A nanobody against a PKHD-type hydroxylase

We start with a nanobody of 113 residues, its CDR1 loop lying across a helix and a strand of the target, a PKHD-type hydroxylase from Bacteroidota. Every structure and effect here is computed, and none is confirmed by experiment. Residues are numbered sequentially along each chain, not by an antibody scheme.

The target sequence: MAIFKPFRQVQQIKRKDLNHDLVDYVCLPGCFNAAEVQAIRTLWNDAEAEDSRVNVSGVAKDYSELRKSRVMFIDAMKENDWIYNRLAEACLQVNMNRFKFDITGFQTKLQLATYGPDDFFEWHMDYGVGDVSDRKLSITVQLSDPSEYEDGDLQFMINHKAFSAPKELGTAIIFPSYAMHRVLPVASGQRQSIVGWIGGAPFR

The starting design: QVQLVESGGGLVQPGRSLRLSCAASGYSFRWFLVAWYRQAPGKQRELVASIAADGKTNYADSVKGRFTISRDNGKNTVYLQMNSLKPEDTAVYYCNVKNGKYWGQGTQVTVSS

The two are predicted to dock like this:
């Protein structure tokens, strides 16, 4: 019958495609080693840094009540290829093995972020309307040793509970851009990370 | 410095072919979606074709089966092979990276009998 189509996709989902993990992110320890982390941190230049922004109703704005941090953009220049290669390859591997989204590649620059004392990012998704509507995967890599700062955990909201992600130096956390997450206020020190977004076709 | 240079345009008769090139210097296409757009006089710029980092392609309906987008990451270059050209394909063609952030100067394609 052409008018009625049963939910065959729901009934045809294979058991291997089900997510039985409690958390919806993938952790890749050692994405960068300590020397590589230091090389990335050396790119930071206060003169090129700017106040962070948030997407509100499809327009990026400086809303310090929702996000407070300093950010610098890392363009895909030749000297930065190794950073882009590492992050892209990690995202492709994780997508192939876990999320299987229809992805196209980076569509914006990598973002180097610094959270100083009292800096934070409230609960949000990286995916939204407007300029961020093509985001599919988010990757963040820990660039500060946990001993350099207090609090400031990256947390994910899953099943009404908040979970702190691993924070070992050089660890990548890869997650769907629709995953609800936050950065807790940094109590002391500085928390640095590098962040990127892989775009693609609409979620299915 | 990011510089995108389109080339390969020209005046051709209907039914003929052209191959456009977009080369970048100072910037790597490797992990980015690259797109060709075109703009005819008095019209809005429209997407013609795109190629993802993994080589997956997408085409506007008006060019499917006639145009082929490809990339050579070793040469940091993206191509648009345009076959069976029609007068309606007359436009300035632009390559684009970063969802509209970086544009080339454009190359004129004129299809006239």
């Amino acid at each position: 019958m052409a008018i009625f189509k049963p939910f065959r996709q729901v009934q045809q989902i294979k058991r291997k495609d089900l997510n039985h993990d409690l958390v919806d992110y993938v952790c890749l320890p050692g994405c960068f080693n300590a020397a590589e982390v230091q090389a990335i941190r050396t790119l930071w230049n206060d003169a090129e840094a700017e106040d962070s922004r948030v997407n509100v109703s499809g327009v990026a704005k400086d809303y310090s009540e929702l996000r407070k941090s300093r950010v610098m953009f890392i363009d895909a220049m030749k000297e930065n290829d190794w950073i882009y290669n590492r992050l892209a390859e990690a995202c492709l591997q994780v997508n192939m093995n876990r999320f299987k989204f229809d992805i196209t590649g980076f569509q914006t620059k990598l973002q180097l972020a610094t959270y100083g004392p009292d800096d934070f990012f409230e609960w949000h998704m990286d995916y939204g309307v407007g300029d961020v509507s093509d985001r599919k995967l988010s990757i963040t890599v820990q660039l500060s040793d946990p001993s350099e700062y207090e609090d400031g955990d990256l947390q994910f909201m899953i099943n009404h509970k908040a979970f702190s992600a691993p924070k070992e130096l050089g660890t990548a956390i890869i997650f769907p851009s629709y995953a609800m997450h936050r950065v807790l206020p940094v109590a002391s020190g500085q928390r640095q990370s590098i962040v990127g977004w892989i775009g693609g076709a609409p979620f299915r | 410095q990011v510089q995108l240079v389109e080339s390969g345009g020209g005046l051709v008769q209907p039914g003929r072919s052209l191959r456009l090139s977009c080369a970048a210097s100072g910037y790597s296409f490797r992990w980015f979606l690259v797109a060709w757009y075109r703009q005819a006089p008095g019209k809005q710029r429209e997407l013609v074709a795109s190629i993802a980092a993994d080589g997956k392609t997408n085409y506007a309906d008006s060019v499917k089966g006639r145009f082929t987008i490809s990339r050579d990451n070793g040469k940091n270059t993206v191509y648009l092979q345009m076959n069976s050209l029609k007068p309606e394909d007359t436009a300035v063609y632009y390559c684009n990276v970063k969802n509209g952030k970086y544009w080339g100067q454009g190359t004129q394609v004129t299809v006239s009998s």

In the binder's CDR1, Trp31 lies against the target's helix and against Phe106 on the strand, while Tyr27, Ser28 and Phe32 gather around the target's Ala76. CDR2 meets the target at Thr104, and CDR3 reaches its Asp75. Each step mutates the best design so far, which we call the parent.

Step 1. For binding to the target, W31F is predicted to be harmful. The tryptophan touches the target's Tyr84, Asn85, Ala88, Glu89, Leu92 and Phe106, and hydrogen-bonds to Asn85. Phenylalanine keeps the backbone hydrogen bond with Phe106 and picks up Asp81, but loses Ala88, Glu89, Leu92 and the bond to Asn85. The smaller ring, with no NH to donate, seems to cover the helix less well. We keep the tryptophan.

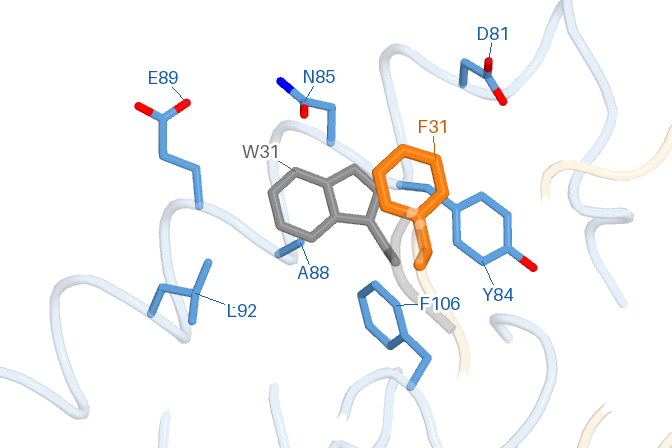
W31F beside the target's Tyr84, Asn85 and Phe106, with the old side chain gray, the new one orange and target residues blue. Here and below, any dashes link polar atoms that lie close in one sampled model; the discussion ignores those that don't recur across predictions.

Step 2. Relative to the parent, A52Y weakens the predicted association. This CDR2 alanine rests on the target's Thr104, and with tyrosine the binder cannot be placed reliably. Perhaps a large ring has no room so close to the strand. Alanine stays.

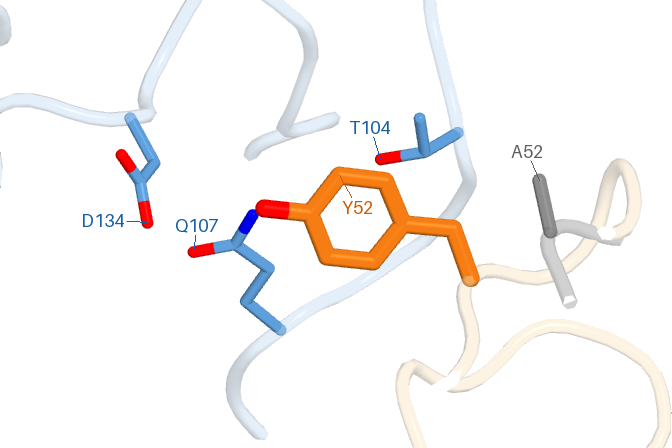
A52Y with the target's Thr104, Gln107 and Asp134.

Step 3. W31L makes the nanobody a much poorer binder in the prediction, and we discard it. No trustworthy pose emerges. Leucine is hydrophobic, but it lacks the broad, flat face that tryptophan presents to the helix and Phe106.

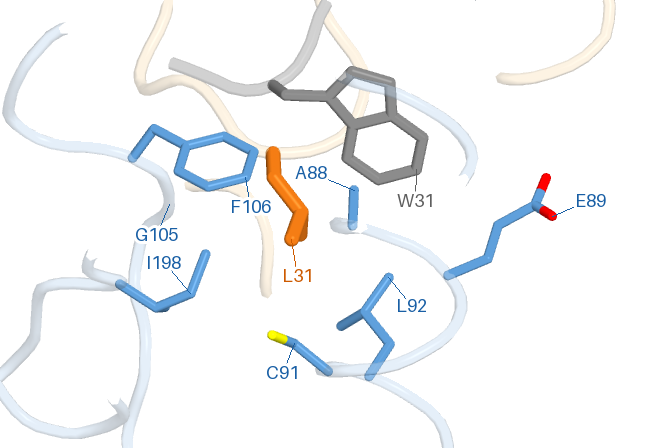
W31L with the target's Ala88, Leu92 and Phe106.

Step 4. Carrying W31M, the binder is expected to bind far worse than the parent, and its placement is again uncertain. Flexible methionine does not stand in for the indole either. We keep Trp31, inferring that aromatic shape matters here, and that size and a hydrogen-bond donor may add to it.

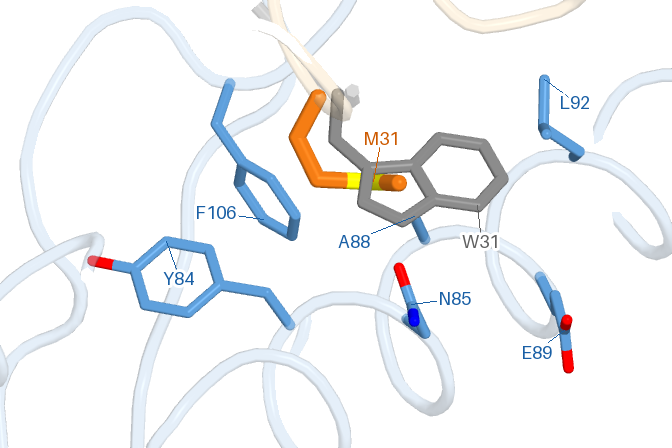
W31M with the target's Tyr84, Asn85 and Phe106.

Step 5. Modelling suggests that, upon S28F, the binder loses much of its affinity. Ser28 in CDR1 shares a backbone hydrogen bond with the target's Ala76, and the mutant has no dependable pose. A bulky ring may prevent that close approach, so serine remains.

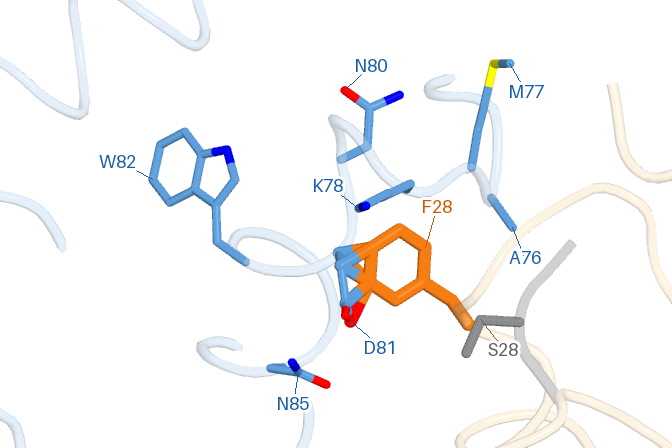
S28F with the target's Ala76, Lys78 and Asp81.

Step 6. If D54L is made, the binder is predicted to bind far better. The CDR2 aspartate only grazes the target's Ile103, whereas leucine settles against Leu92 on the helix. A charged group is costly to bury beside such hydrophobic residues, and exchanging it for a nonpolar one probably explains the gain. This design becomes the parent.

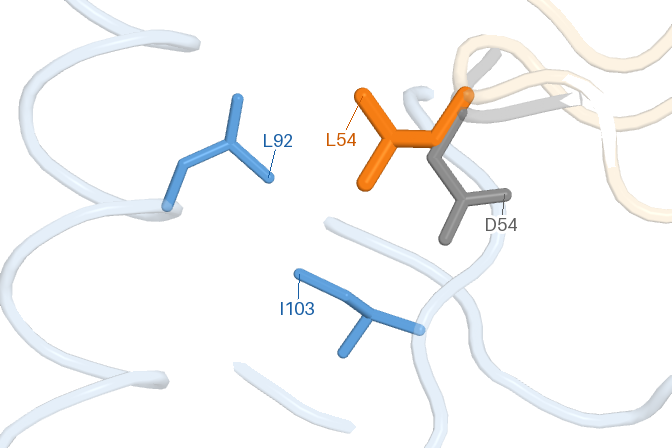
D54L with the target's Leu92 and Ile103.

Step 7. Together, G26F, F32M and L33G are computed to be very harmful, and we reject the set. All three lie in CDR1. In the parent, Phe32 contacts the target's Ala76, Tyr84, Phe106 and Thr108, while Gly26 and Leu33 only brush the surface. The mutant's pose is unresolved, and we cannot blame any single mutation.

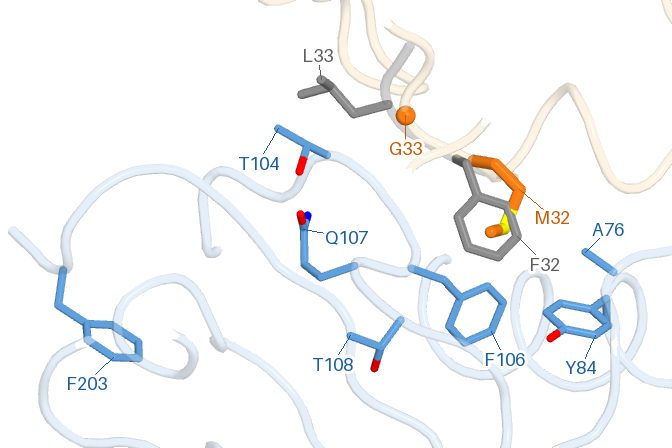
F32M and L33G with the target's Ala76, Tyr84, Phe106 and Thr108.

Step 8. G26F alone weakens the modelled association relative to the parent. Glycine skims the target's Ala76 and Met77, and phenylalanine makes firmer contact with Ala76, so the contacts do not explain the loss. We stay with the parent.

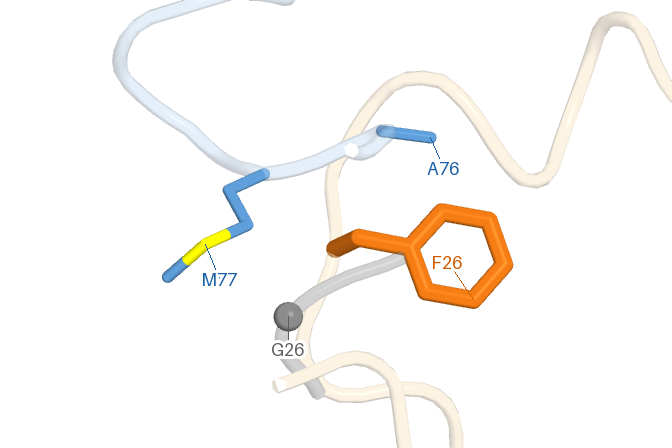
G26F with the target's Ala76 and Met77, the old binder laid onto the new pose.

Step 9. Y27I, S50N and K56Q give a much poorer predicted binder, which we drop. Ile27 in CDR1 hardly reaches the target's Ala76, where tyrosine sat firmly. In CDR2, Gln56 gives up the lysine's salt bridge to the target's Asp102, and position 50 has no lasting contact either way. The pose shifts: Trp31 trades its hydrogen bond to Asn85 for one to Asp81 and leaves Glu89, while Phe32 leaves Tyr84. We cannot apportion the damage.

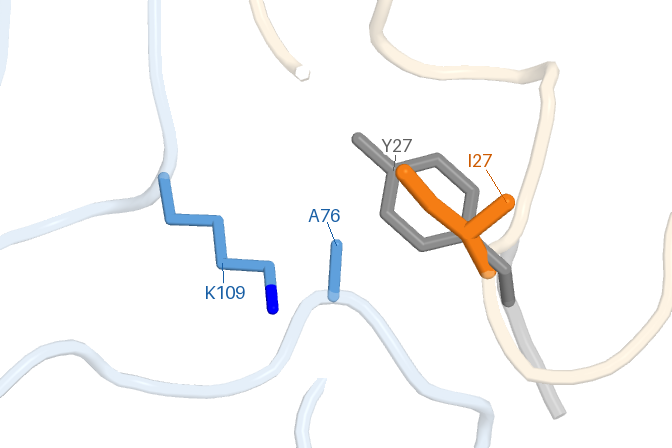
Y27I with the target's Ala76 and Lys109.

Step 10. Carrying L33F, the binder is expected to bind worse than the parent. Leucine makes only glancing contact with the target's Phe106, and the new ring leans on Thr104. The contacts offer no clear cause, though the extra bulk evidently earns nothing. We leave this mutation behind.

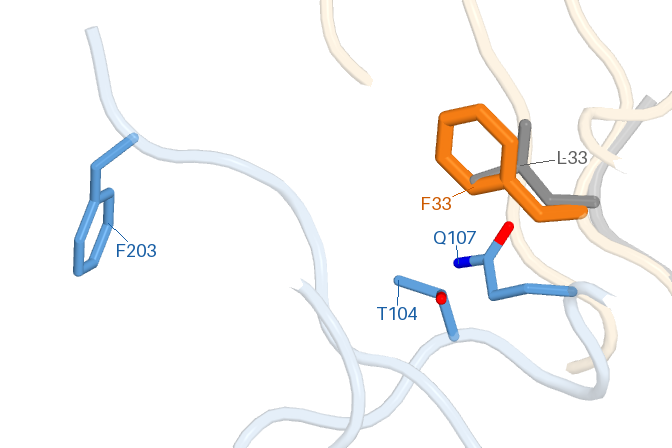
L33F with the target's Thr104, Gln107 and Phe203.

Step 11. Upon G26M, the modelled binder loses affinity. Methionine scarcely touches the target's Ala76, the light contact with Met77 goes, and the pose moves. In this parent, a large side chain at position 26 may unsettle the loop, and we retain glycine.

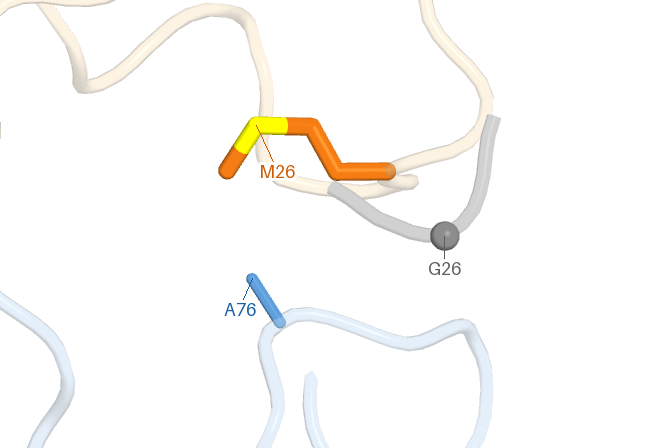
G26M with the target's Ala76, the old binder laid onto the new pose.

Step 12. With S28D, we predict that the binder will bind far worse. In this parent, Ser28 hydrogen-bonds to the target's Asp81 as well as to the Ala76 backbone. Aspartate would put one negative charge beside another, a plausible reason why no convincing pose appears. Recalling S28F, we infer that the site suits a small, neutral side chain, and serine stays.

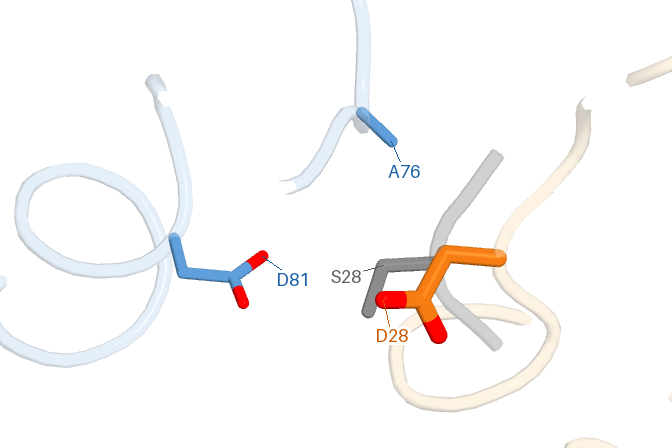
S28D with the target's Ala76 and Asp81.

Step 13. F32M on its own is predicted to be beneficial, and it gives us a new parent. Methionine keeps the target's Ala76 but lets go of Tyr84, Phe106 and Thr108, and the binder's Lys101 comes near the like-charged Lys109 of the target. Those contacts do not account for the gain. Possibly a flexible side chain lets CDR1 settle more comfortably.

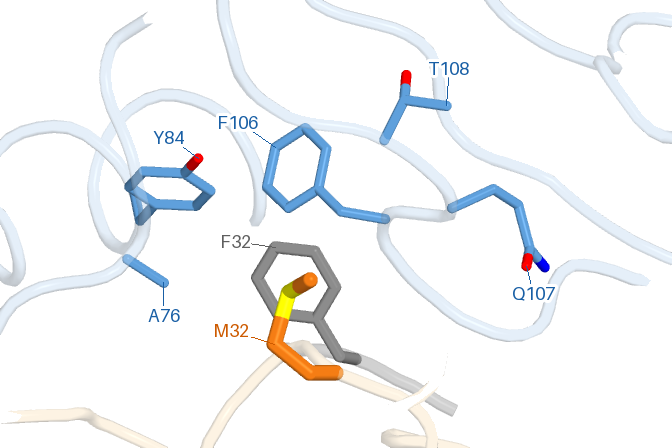
F32M with the target's Ala76, Tyr84, Phe106 and Thr108.

Step 14. G26F, N58D and G100S greatly weaken the computed association. The parent's Gly26 now shares a backbone hydrogen bond with the target's Lys78, while Asn58 in CDR2 and Gly100 in CDR3 make no persistent contact. The mutant cannot be positioned with confidence, leaving the cause open, and the parent stands.

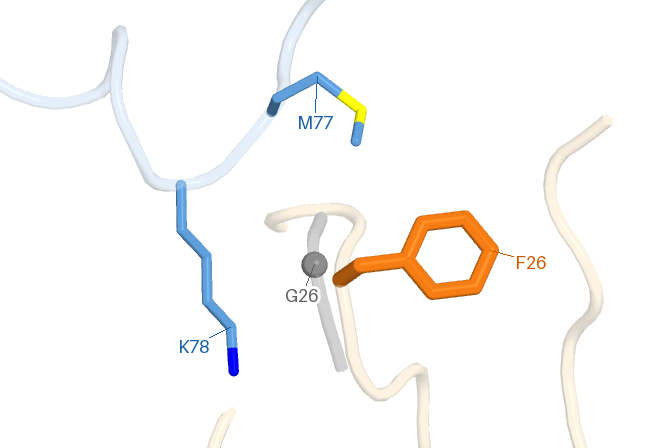
G26F with the target's Met77 and Lys78.

Step 15. Y27F, L54N and K56T make the nanobody a much poorer binder in the model, with no credible pose, so we set them aside. Phe27 lacks the hydroxyl with which tyrosine can bond to the target's Asp75. Asn54 is polar where leucine nestles among the target's Leu92, Ile103 and Thr104, and Thr56 shortens a side chain that rests on Thr104. Any of these could contribute.

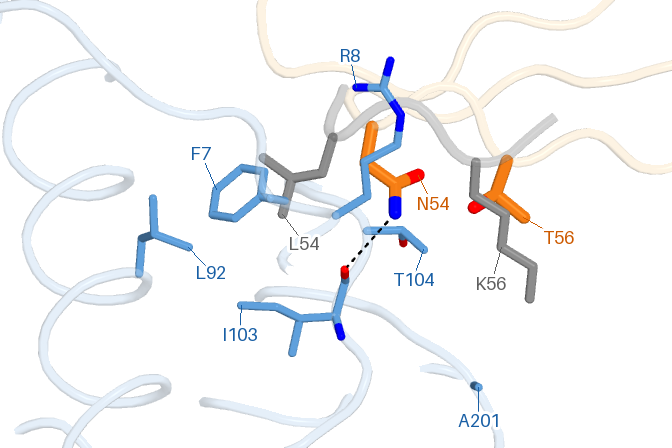
L54N and K56T with the target's Leu92, Ile103 and Thr104.

Step 16. Carrying G26F, F29I and L33G, the binder is expected to bind better than the parent, and we adopt all three. Phe26 preserves the backbone bond with the target's Lys78, and neither Ile29 nor Gly33 holds a steady contact. Met32 gains the target's Phe106, while the binder's Lys98 loses a hydrogen bond to Gln107. Notice that this design differs from the mutant of step 7 only by F29I. Isoleucine therefore seems to act indirectly, perhaps helping CDR1 accommodate its other mutations, though we never see F29I alone.

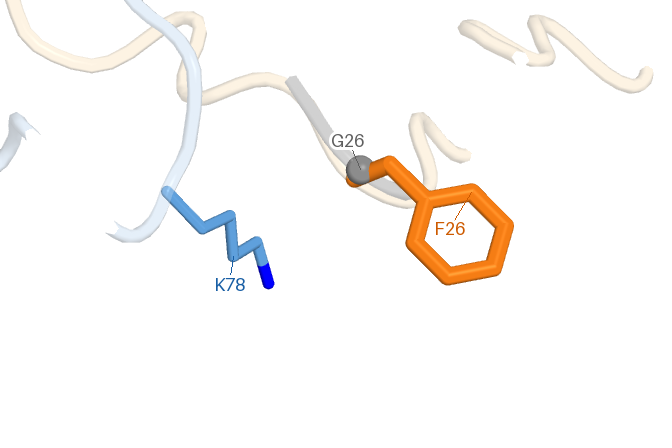
G26F with the target's Lys78.

Step 17. Modelling suggests that R30K, L54F and K98R together cost the binder affinity. Lys30 in CDR1 lightly touches the target's Asn85 and Glu89. Phe54 adds Gly105 to the leucine's contacts but loses the backbone hydrogen bond with Thr104. Arg98 in CDR3 gains a salt bridge to Asp75 and contact with Gln107. The lost backbone bond may outweigh these additions, but no mutation is isolated. We keep the parent.

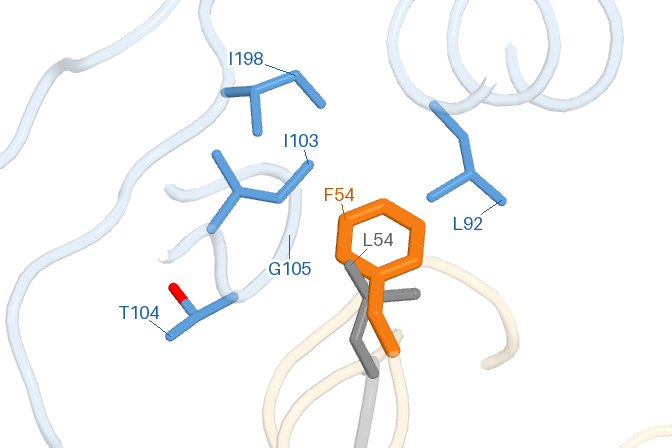
L54F with the target's Leu92, Ile103, Thr104 and Gly105.

Step 18. If K98E is made, the binder is predicted to bind worse. Lysine has no stable partner here, whereas glutamate sits near the target's Asp75. Charge repulsion is the likely cost, even though Met32 gains contact with the target's Thr108. Lysine stays.

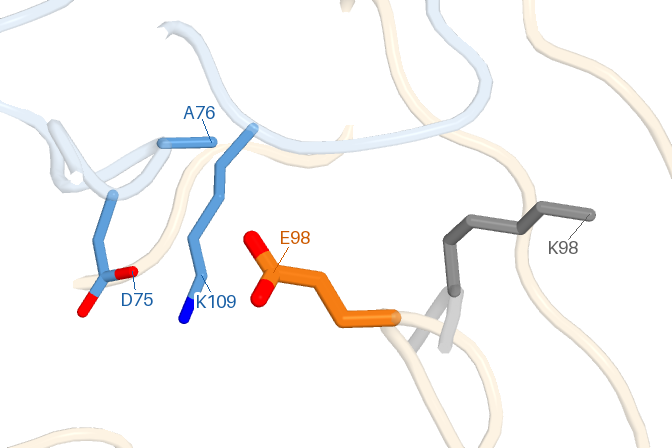
K98E with the target's Asp75, Ala76 and Lys109, the old binder laid onto the new pose.

The best design overall comes from step 16 and carries G26F, F29I, F32M, L33G and D54L. Its modelled interface is confident, and its predicted binding is far better than that of the starting design.

The final sequence: QVQLVESGGGLVQPGRSLRLSCAASFYSIRWMGVAWYRQAPGKQRELVASIAALGKTNYADSVKGRFTISRDNGKNTVYLQMNSLKPEDTAVYYCNVKNGKYWGQGTQVTVSS

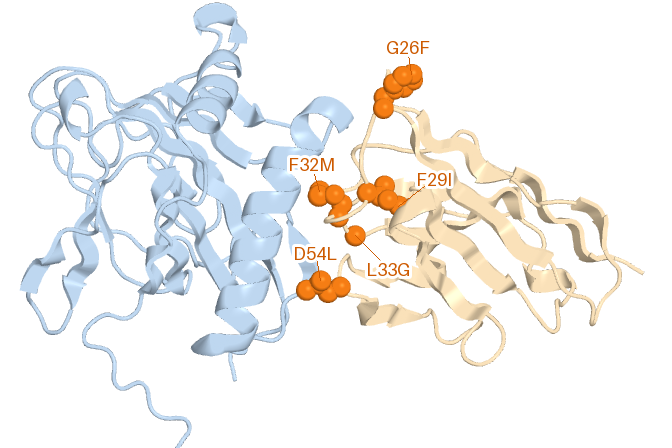
The whole final complex, target pale blue and binder pale orange, with side chains that differ from the start as orange spheres.

So what does this target want? The predictions favor tryptophan at binder position 31, spanning the helix and Phe106 and bonding to Asn85, and leucine at 54, against the target's Leu92, Ile103 and Thr104. They favor small residues where the chains come close: Ser28 by the target's Ala76 and Asp81, and Ala52 by Thr104. Methionine is preferred to phenylalanine at 32, and the binder's Tyr27 and Tyr102 remain at the loop holding Asp75 and Ala76. Backbone hydrogen bonds to the target's Ala76, Lys78, Thr104 and Phe106 appear to hold the arrangement in register.

The predictions argue against shrinking Trp31, adding rings at 28, 33 or 52, and placing acidic side chains at 28, 54 or 98. They favor Phe26 only in company with Ile29, Met32 and Gly33, so CDR1 is best judged as a whole loop, since an extra contact does not by itself improve predicted binding.